# Designing a nanobody against SdhE

The target is the FAD assembly factor SdhE from Rhodobacterales.

Target sequence: MTETHEARLGRLKTRSMWRGIREMDLILRDFSTRELTALTPDDLDLYESLLAENDHDFLAWITGTAEPPARLAPLVARIRERAVGLTRPD

Starting nanobody, numbered sequentially rather than by an antibody scheme: EVQLVESGGGLVQPGGSLTLSCAASGSTSGILAMAWYRQAPGKKRELVAGILNDGSIDYMDSVKGRFTISRDNAKNSVYLQMNSLRAEDTAVYYCAASVLLSSDPYDTEKYWGQGTLVTVSS

This is the structural model for those sequences.
Amino acid sequence: MTETHEARLGRLKTRSMWRGIREMDLILRDFSTRELTALTPDDLDLYESLLAENDHDFLAWITGTAEPPARLAPLVARIRERAVGLTRPD
Amino acid sequence: EVQLVESGGGLVQPGGSLTLSCAASGSTSGILAMAWYRQAPGKKRELVAGILNDGSIDYMDSVKGRFTISRDNAKNSVYLQMNSLRAEDTAVYYCAASVLLSSDPYDTEKYWGQGTLVTVSS
């Protein structure tokens, strides 16, 4: 175990910014920049597993056109709430 | 309005090494992050390594321990040191930059270089 907590956060932030869909790039860049350091270790593990999912599936969960697996649903809901706030005018 | 120029590709034997370079020019003050992607024949373009302005780095699993990404901020350049090359690393390698275009933090765009071919063949 050679990866420090700070190195893990940096790796996950970097992985969040380089997705294959523009909307995912924007949503995950914002989420990781603002929320990642406040996640519990368990939620970080969940986030890392979520980043391994197919981006089309992930986007469908965030937009509400498909349901995430139950274990991911609370984290997806949190990401979805931030995404709505970003894309809506005041 | 950011231009990216890759260099360093070529033909190399398995187990060999290459260093790829990417120089950014134009409106470079807005660059947030730079990365290397690759695309092998018949495959989708995939992220190889990324580096953020704060020095944070990520690698795809298959290149960890063999490839090293680095950045020279003074030269607006990013490098990819590729060691222990394998036939599966054969691809066109692209430099990419994520660039902030305005004071709006969500006004970003991704820019791409022309690509440089790496061929690993015995």

All structures and binding effects described here are inferred by computation, not observed in experiments.

1. What does histidine in place of the binder's Ser56 do? The variant is predicted to bind worse, so the starting design remains the parent, the best design so far. Ser56, in CDR2, rests against Gly10 on a target helix. Histidine brings a larger, polar ring to that spot, but the variant has no reliable modelled position on the target, which leaves the cause open.

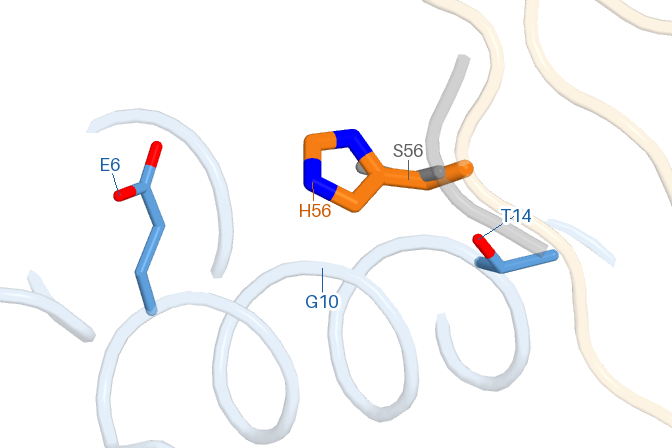
Histidine (orange) in place of the binder's Ser56 (gray), with target residues Glu6, Gly10 and Thr14 in blue. Throughout, dashed lines are the polar contacts of just the one model drawn; the text follows the consensus of the predictions, so the two can differ.

2. How does the binder fare with asparagine in place of Asp58 and isoleucine in place of Tyr106? The pair is computed to be unfavorable. Asp58 in CDR2 forms a salt bridge with target Arg15, while Tyr106 in CDR3 hydrogen-bonds to target Asp30 and lies against Leu86. The new contacts are uncertain, but asparagine lacks the charge and isoleucine the hydroxyl, so either loss could matter.

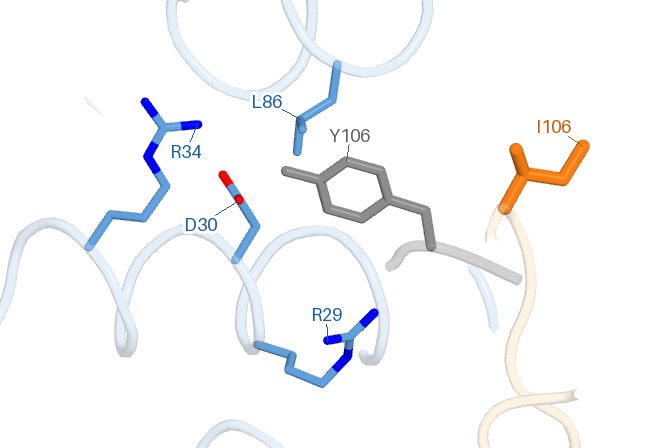
Isoleucine in place of Tyr106, overlaid on the parent's pose, with target Arg29, Asp30, Arg34 and Leu86.

3. What follows from glycine in place of Ala33 and arginine in place of Lys110? This design is predicted to bind better and becomes the parent. In CDR1, Gly33 only grazes target Met17 and Trp18, against which alanine packed. In CDR3, Arg110 keeps lysine's contact with target Trp18 and salt bridge to Asp25, and adds a hydrogen bond to the Met17 backbone. Arginine's broad, charged tip can serve several partners at once, a plausible advantage, although neither substitution is tested alone.

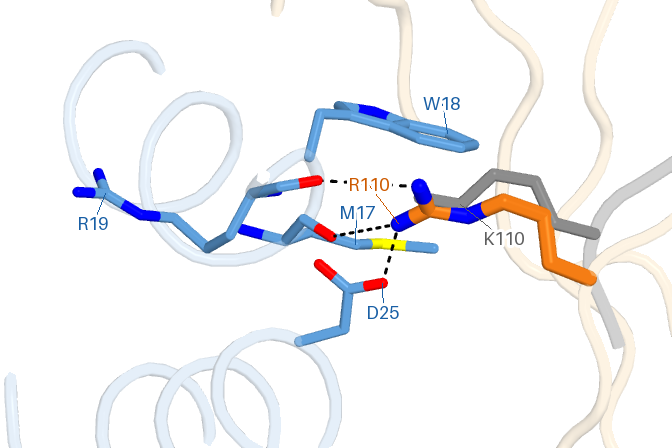
Arginine in place of Lys110, with target Met17, Trp18, Arg19 and Asp25.

4. What about glutamate in place of Asp58, together with leucine in place of Tyr106? Predicted binding is far worse, and the parent stays. Glutamate keeps the charge that pairs with target Arg15 but carries it farther from the backbone. Leucine is hydrophobic and cannot reproduce tyrosine's hydrogen bond to target Asp30. With no dependable model of this complex, both remain possible explanations.

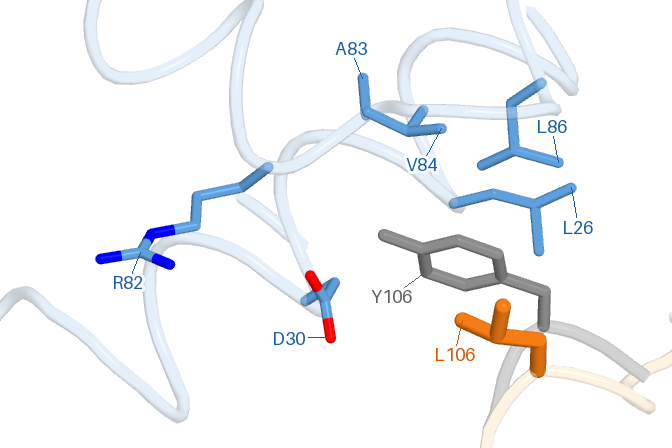
Leucine in place of Tyr106, overlaid on the parent's pose, with target residues including Leu26, Asp30 and Leu86.

5. How do tyrosine in place of Ser56 and arginine in place of Tyr106 compare with the parent? Together they are computed to be strongly unfavorable. In this parent, Ser56 touches target Gly10 and makes a backbone hydrogen bond to Thr14, while Tyr106 engages target Asp30 and Leu86. Arginine could in principle pair with Asp30, but no convincing bound arrangement emerges, and this trial cannot separate the two substitutions.

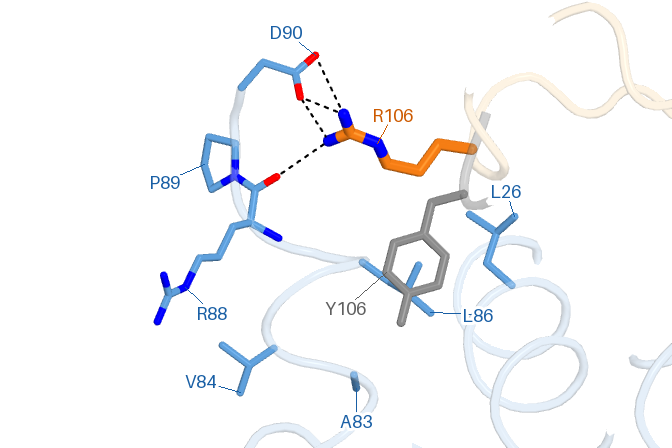
Arginine in place of Tyr106, with target residues including Leu26, Leu86, Arg88 and Asp90.

6. What is the effect of arginine in place of Asp54? The variant is predicted to bind far worse. Asp54 in CDR2 forms a salt bridge with target Lys13, so the substitution puts a positive charge where a negative one had a partner. Repulsion is a reasonable inference, although the new side chain cannot be placed with confidence.

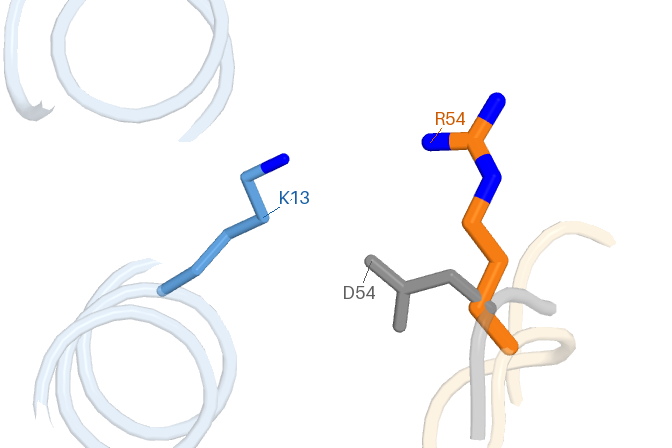
Arginine in place of Asp54, with target Lys13.

7. Where do asparagine in place of Leu52 and threonine in place of Ile57 leave the design? It is predicted to bind about as well as the parent, and neither CDR2 substitution is kept. Leu52 lies against target Lys13, Thr14 and Met17, whereas Asn52 hydrogen-bonds to Thr14. Position 57 only brushes the target with either side chain. Elsewhere, binder Tyr106 gains contact with target Leu26, and binder Leu32 loses contact with target Met17. The gains and losses may simply cancel.

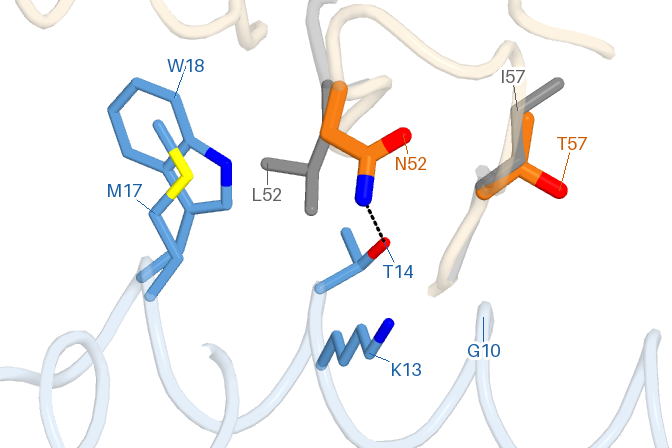
Asparagine in place of Leu52 and threonine in place of Ile57, with target Gly10, Lys13, Thr14, Met17 and Trp18.

8. What happens with tyrosine in place of Leu52 and threonine in place of Glu109? The combination is computed to be highly unfavorable and yields no trustworthy binding geometry. Tyrosine may be too bulky for leucine's place beside target Lys13, Thr14 and Met17. In CDR3, neutral threonine cannot preserve the salt bridge from Glu109 to target Arg22. Either change could be responsible.

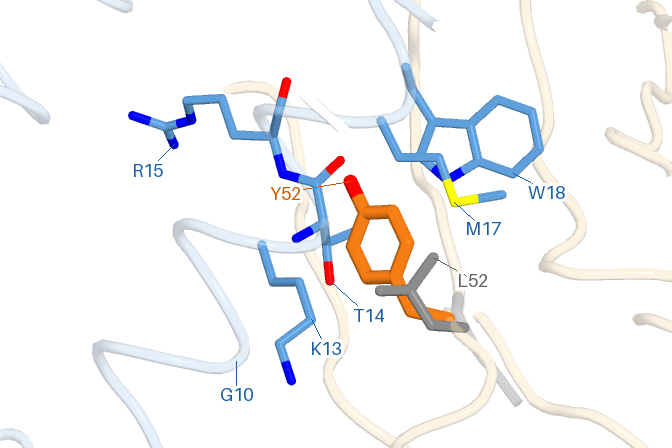
Tyrosine in place of Leu52, overlaid on the parent's pose, with target residues including Lys13, Thr14 and Met17.

9. And asparagine in place of Leu52, this time with glutamate in place of Ser98? The result is predicted to bind better, and both are carried forward. Asn52 hydrogen-bonds to target Thr14 and Trp18. In CDR3, where serine touched Trp18, Glu98 lies against target Met17 and Trp18 and forms salt bridges with Arg22 and Arg29. Binder Thr108 also gains a hydrogen bond to Arg29. In exchange, binder Asp54 loses its bridge to target Lys13, binder Leu32 leaves target Met17, and binder Arg110 sits near the like charge of target Arg22. Since Asn52 brought no net gain in trial 7, Glu98 is the likelier contributor, though it is not isolated.

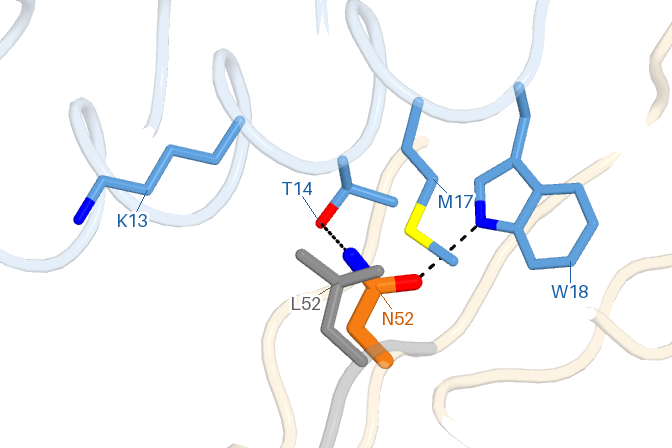
Asparagine in place of Leu52, with target Lys13, Thr14, Met17 and Trp18.

10. How does the new parent respond to valine in place of Gly50 and arginine in place of Tyr106? Binding is predicted to be far worse, with no well-defined complex. Gly50 lies at the edge of contact with target Thr14 and Trp18, where a branched side chain might not fit. Arginine again removes the tyrosine that hydrogen-bonds to target Asp30, which casts suspicion on it without clearing valine.

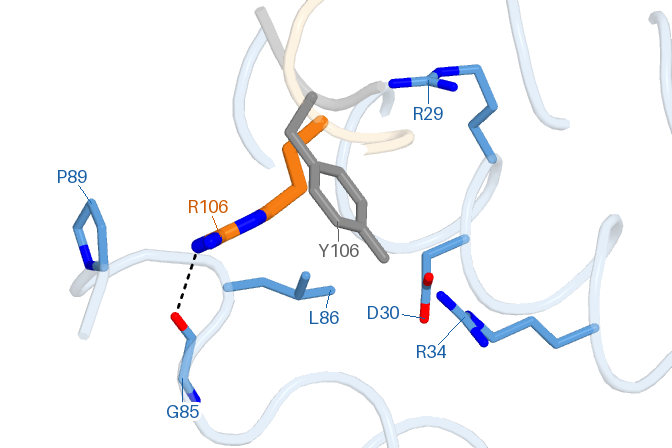
Arginine in place of Tyr106, with target residues including Arg29, Asp30, Arg34 and Leu86.

11. What comes of leucine in place of Ala35 and glutamate in place of Arg110? These substitutions are computed to be very unfavorable. Ala35 in CDR1 and Arg110 both lie against target Trp18, and Arg110 also pairs with target Asp25. The variant's contacts are unresolved, but leucine could crowd the tryptophan, and glutamate would be expected to repel the aspartate.

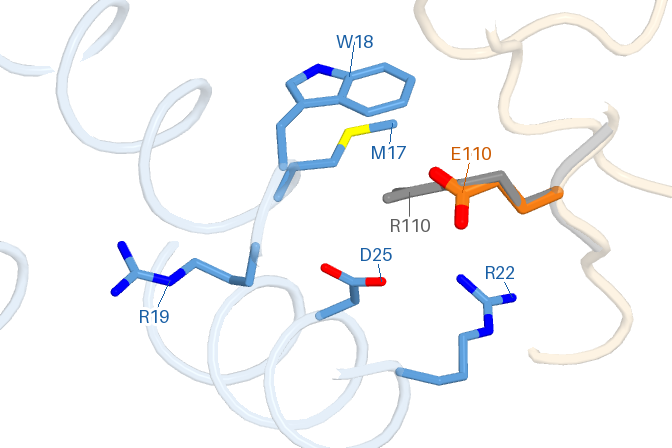
Glutamate in place of Arg110, overlaid on the parent's pose, with target Met17, Trp18, Arg19, Arg22 and Asp25.

12. What does tyrosine in place of Ser56 do on its own? It is computed to be favorable and joins the parent. Tyr56 keeps the contact with target Gly10 and makes a backbone hydrogen bond to Thr14, while binder Asn52 loses its own bond to Thr14. Glycine leaves an exposed patch on a helix that a flat ring can cover. Yet histidine was predicted to bind worse in the starting design, so a ring alone does not explain the gain. In hindsight, Arg106 looks the likelier problem in trial 5, although the parent was different.

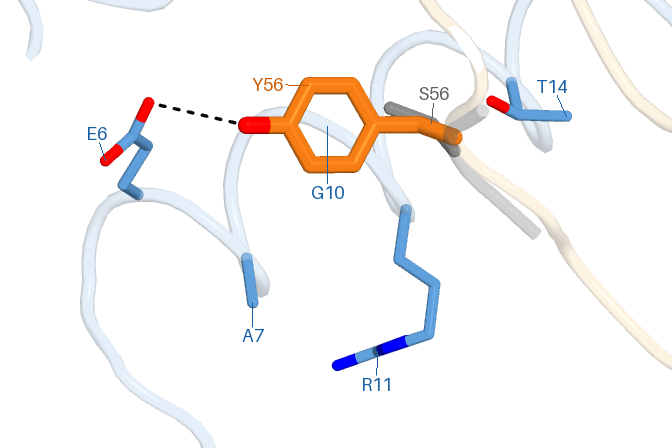
Tyrosine in place of Ser56, with target Glu6, Ala7, Gly10, Arg11 and Thr14.

13. What if the binder has aspartate in place of Ile57 and phenylalanine in place of Glu98? It is predicted to bind far worse. Position 57 still hardly reaches target Arg11 and Thr14. Phe98 contacts target Met17, Trp18, Asp25 and Arg29, but gives up the salt bridges to Arg22 and Arg29. Hydrogen bonds from binder Tyr106 to target Arg34 and from binder Thr108 to target Arg29 also disappear, while binder Pro105 gains a backbone bond to Arg29. Extra packing seems a poor trade for charge pairing here, though Asp57 may share the blame.

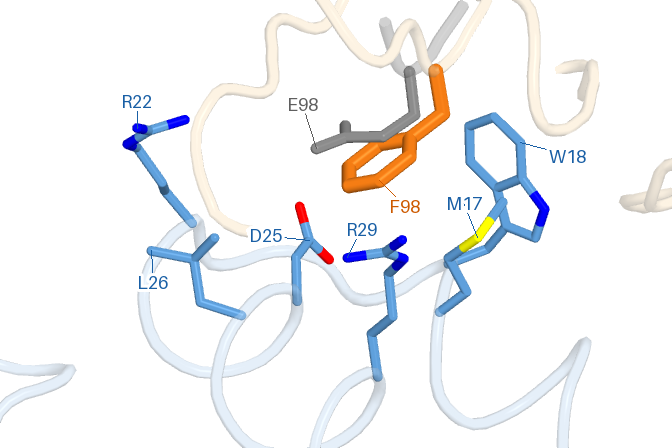
Phenylalanine in place of Glu98, with target Met17, Trp18, Arg22, Asp25, Leu26 and Arg29.

14. How do proline in place of Gly50 and tryptophan in place of Tyr56 fare? The computed effect is strongly unfavorable. Pro50 presses against target Thr14 and Trp18, and Trp56 spreads over target Glu6, Ala7 and Gly10 but lacks the backbone bond to Thr14. Binder Asp58 also loses contact with Thr14, while binder Tyr59 gains a backbone bond to target Arg15. These contacts do not readily explain so large a drop. Proline might strain the strand leading into CDR2.

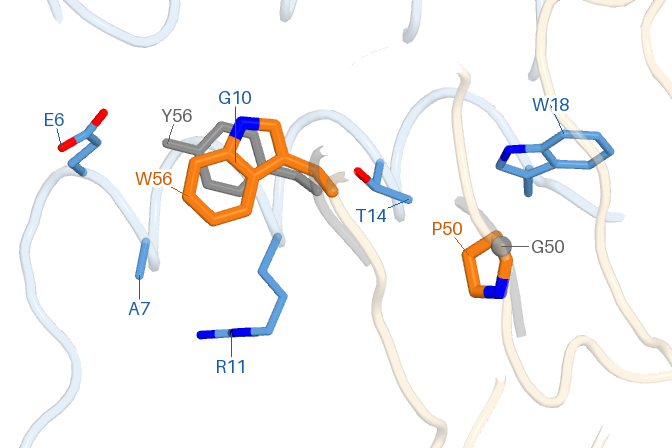
Tryptophan in place of Tyr56 and proline in place of Gly50, with target Glu6, Ala7, Gly10, Arg11, Thr14 and Trp18.

15. What does methionine in place of Ala35 bring? This single substitution is predicted to make binding far worse. Alanine's methyl group sits directly against target Trp18, and the methionine variant finds no clear way to dock. Lack of room is the simplest inference, and it also fits the leucine variant in trial 11.

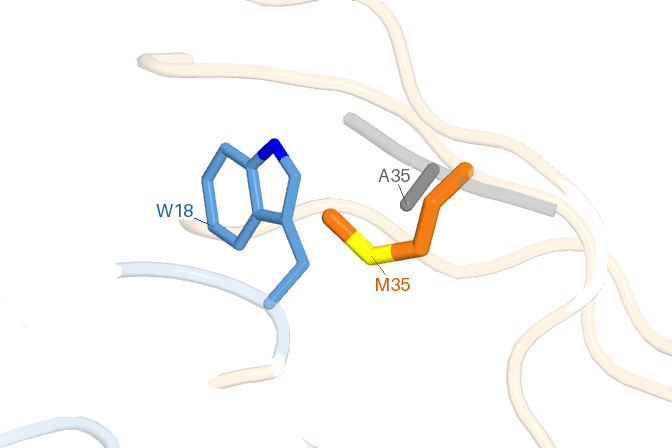
Methionine in place of Ala35, with target Trp18.

16. What results from leucine in place of Tyr106 and tyrosine in place of Thr108? This CDR3 pair is computed to be highly unfavorable. Leu106 still touches target Asp30 and Leu86 but loses the hydrogen bonds to Asp30 and Arg34. Tyr108 lies against target Leu26 and Arg29, without threonine's hydrogen bond to Arg29 or its backbone bond to Arg22. Binder Glu98 loses its bridge to Arg22 too, although Asn52 regains its bond to target Thr14. The pattern suggests that packing cannot replace this polar network.

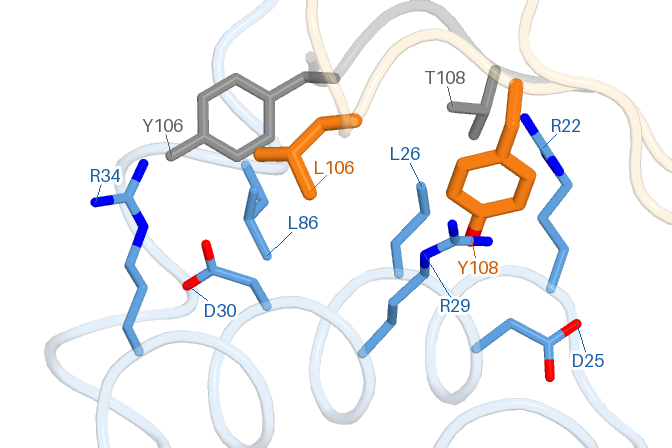
Tyrosine in place of Thr108 and leucine in place of Tyr106, with target residues including Arg22, Arg29, Asp30 and Arg34.

17. What about isoleucine in place of Thr108 with glutamate in place of Arg110? The variant is predicted to bind far worse, and its position on the target is uncertain. Isoleucine is branched like threonine but has no hydroxyl to offer target Arg29. Glutamate cannot donate arginine's hydrogen bond to the target's Met17 backbone and would face the negative Asp25. That charge reversal is shared with trial 11, but neither trial isolates it.

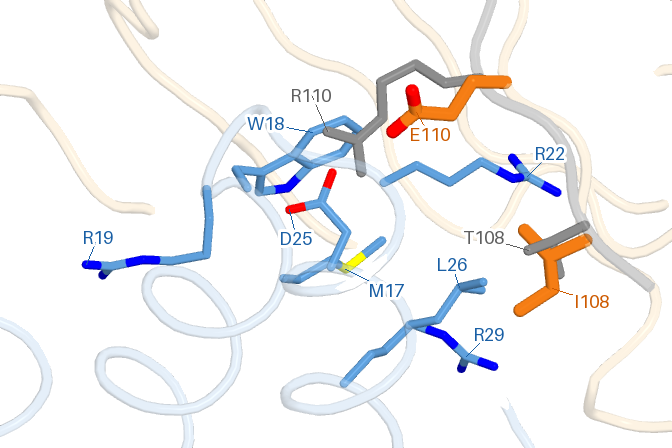
Glutamate in place of Arg110 and isoleucine in place of Thr108, with target residues including Met17, Arg22, Asp25 and Arg29.

18. How does the design respond to aspartate in place of Asn52 and leucine in place of Asp58? The pair is computed to be very unfavorable, and the parent stays. Asn52 touches target Thr14 and hydrogen-bonds to Trp18, where a charge may be costly to bury. Leucine cannot maintain the salt bridge from Asp58 to target Arg15. Without a credible model of the complex, both explanations are tentative.

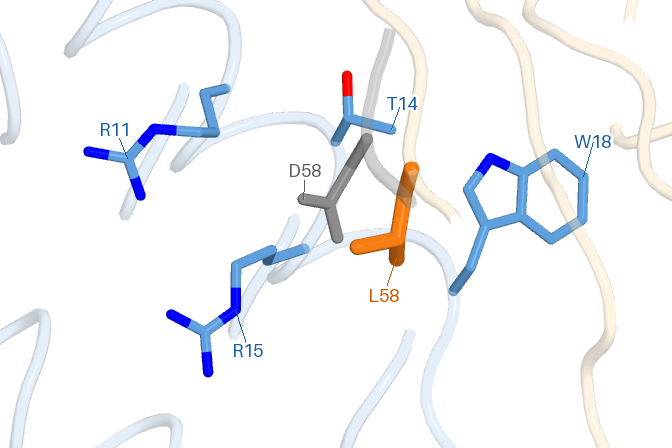
Leucine in place of Asp58, with target Arg11, Thr14, Arg15 and Trp18.

The best design overall comes from trial 12. It carries glycine in place of Ala33, asparagine in place of Leu52, tyrosine in place of Ser56, glutamate in place of Ser98 and arginine in place of Lys110. It is predicted to bind far better than the start, with moderate confidence in the modelled interface.

Final sequence: EVQLVESGGGLVQPGGSLTLSCAASGSTSGILGMAWYRQAPGKKRELVAGINNDGYIDYMDSVKGRFTISRDNAKNSVYLQMNSLRAEDTAVYYCAAEVLLSSDPYDTERYWGQGTLVTVSS

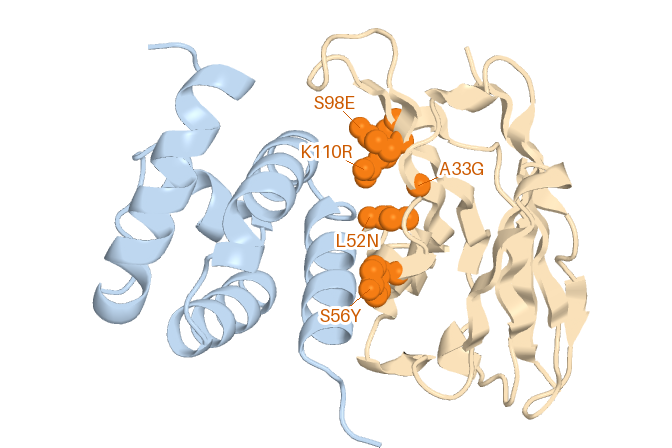
The final complex, with the target in pale blue, the binder in pale orange and the side chains that differ from the start as orange spheres.

Against this target, the predictions favor a close fit around its Trp18. The binder supplies this through Ala35, framework residues Tyr37 and Leu47, and Asn52, Glu98 and Arg110. Position 35 appears to need a small side chain, and glycine is the best-supported choice at 50. Position 52 accommodates leucine or asparagine.

Around that tryptophan, the predictions favor complementary charges and hydrogen bonds. Binder Asp58 pairs with target Arg15, Glu98 with target Arg22 and Arg29, and Arg110 with target Asp25. Hydroxyl-bearing side chains complete the network, with Tyr106 bonding to target Asp30 and Arg34, and Thr108 to target Arg29. These positions were changed only in paired substitutions, so their individual importance is inferred. Tyrosine at 56, over target Gly10, has the support of a single substitution.

The predictions argue against added bulk at 35, reversed charge at 54 or 110, and hydrophobic replacements for the polar side chains at 58, 98, 106 and 108, even where those replacements touch more of the target.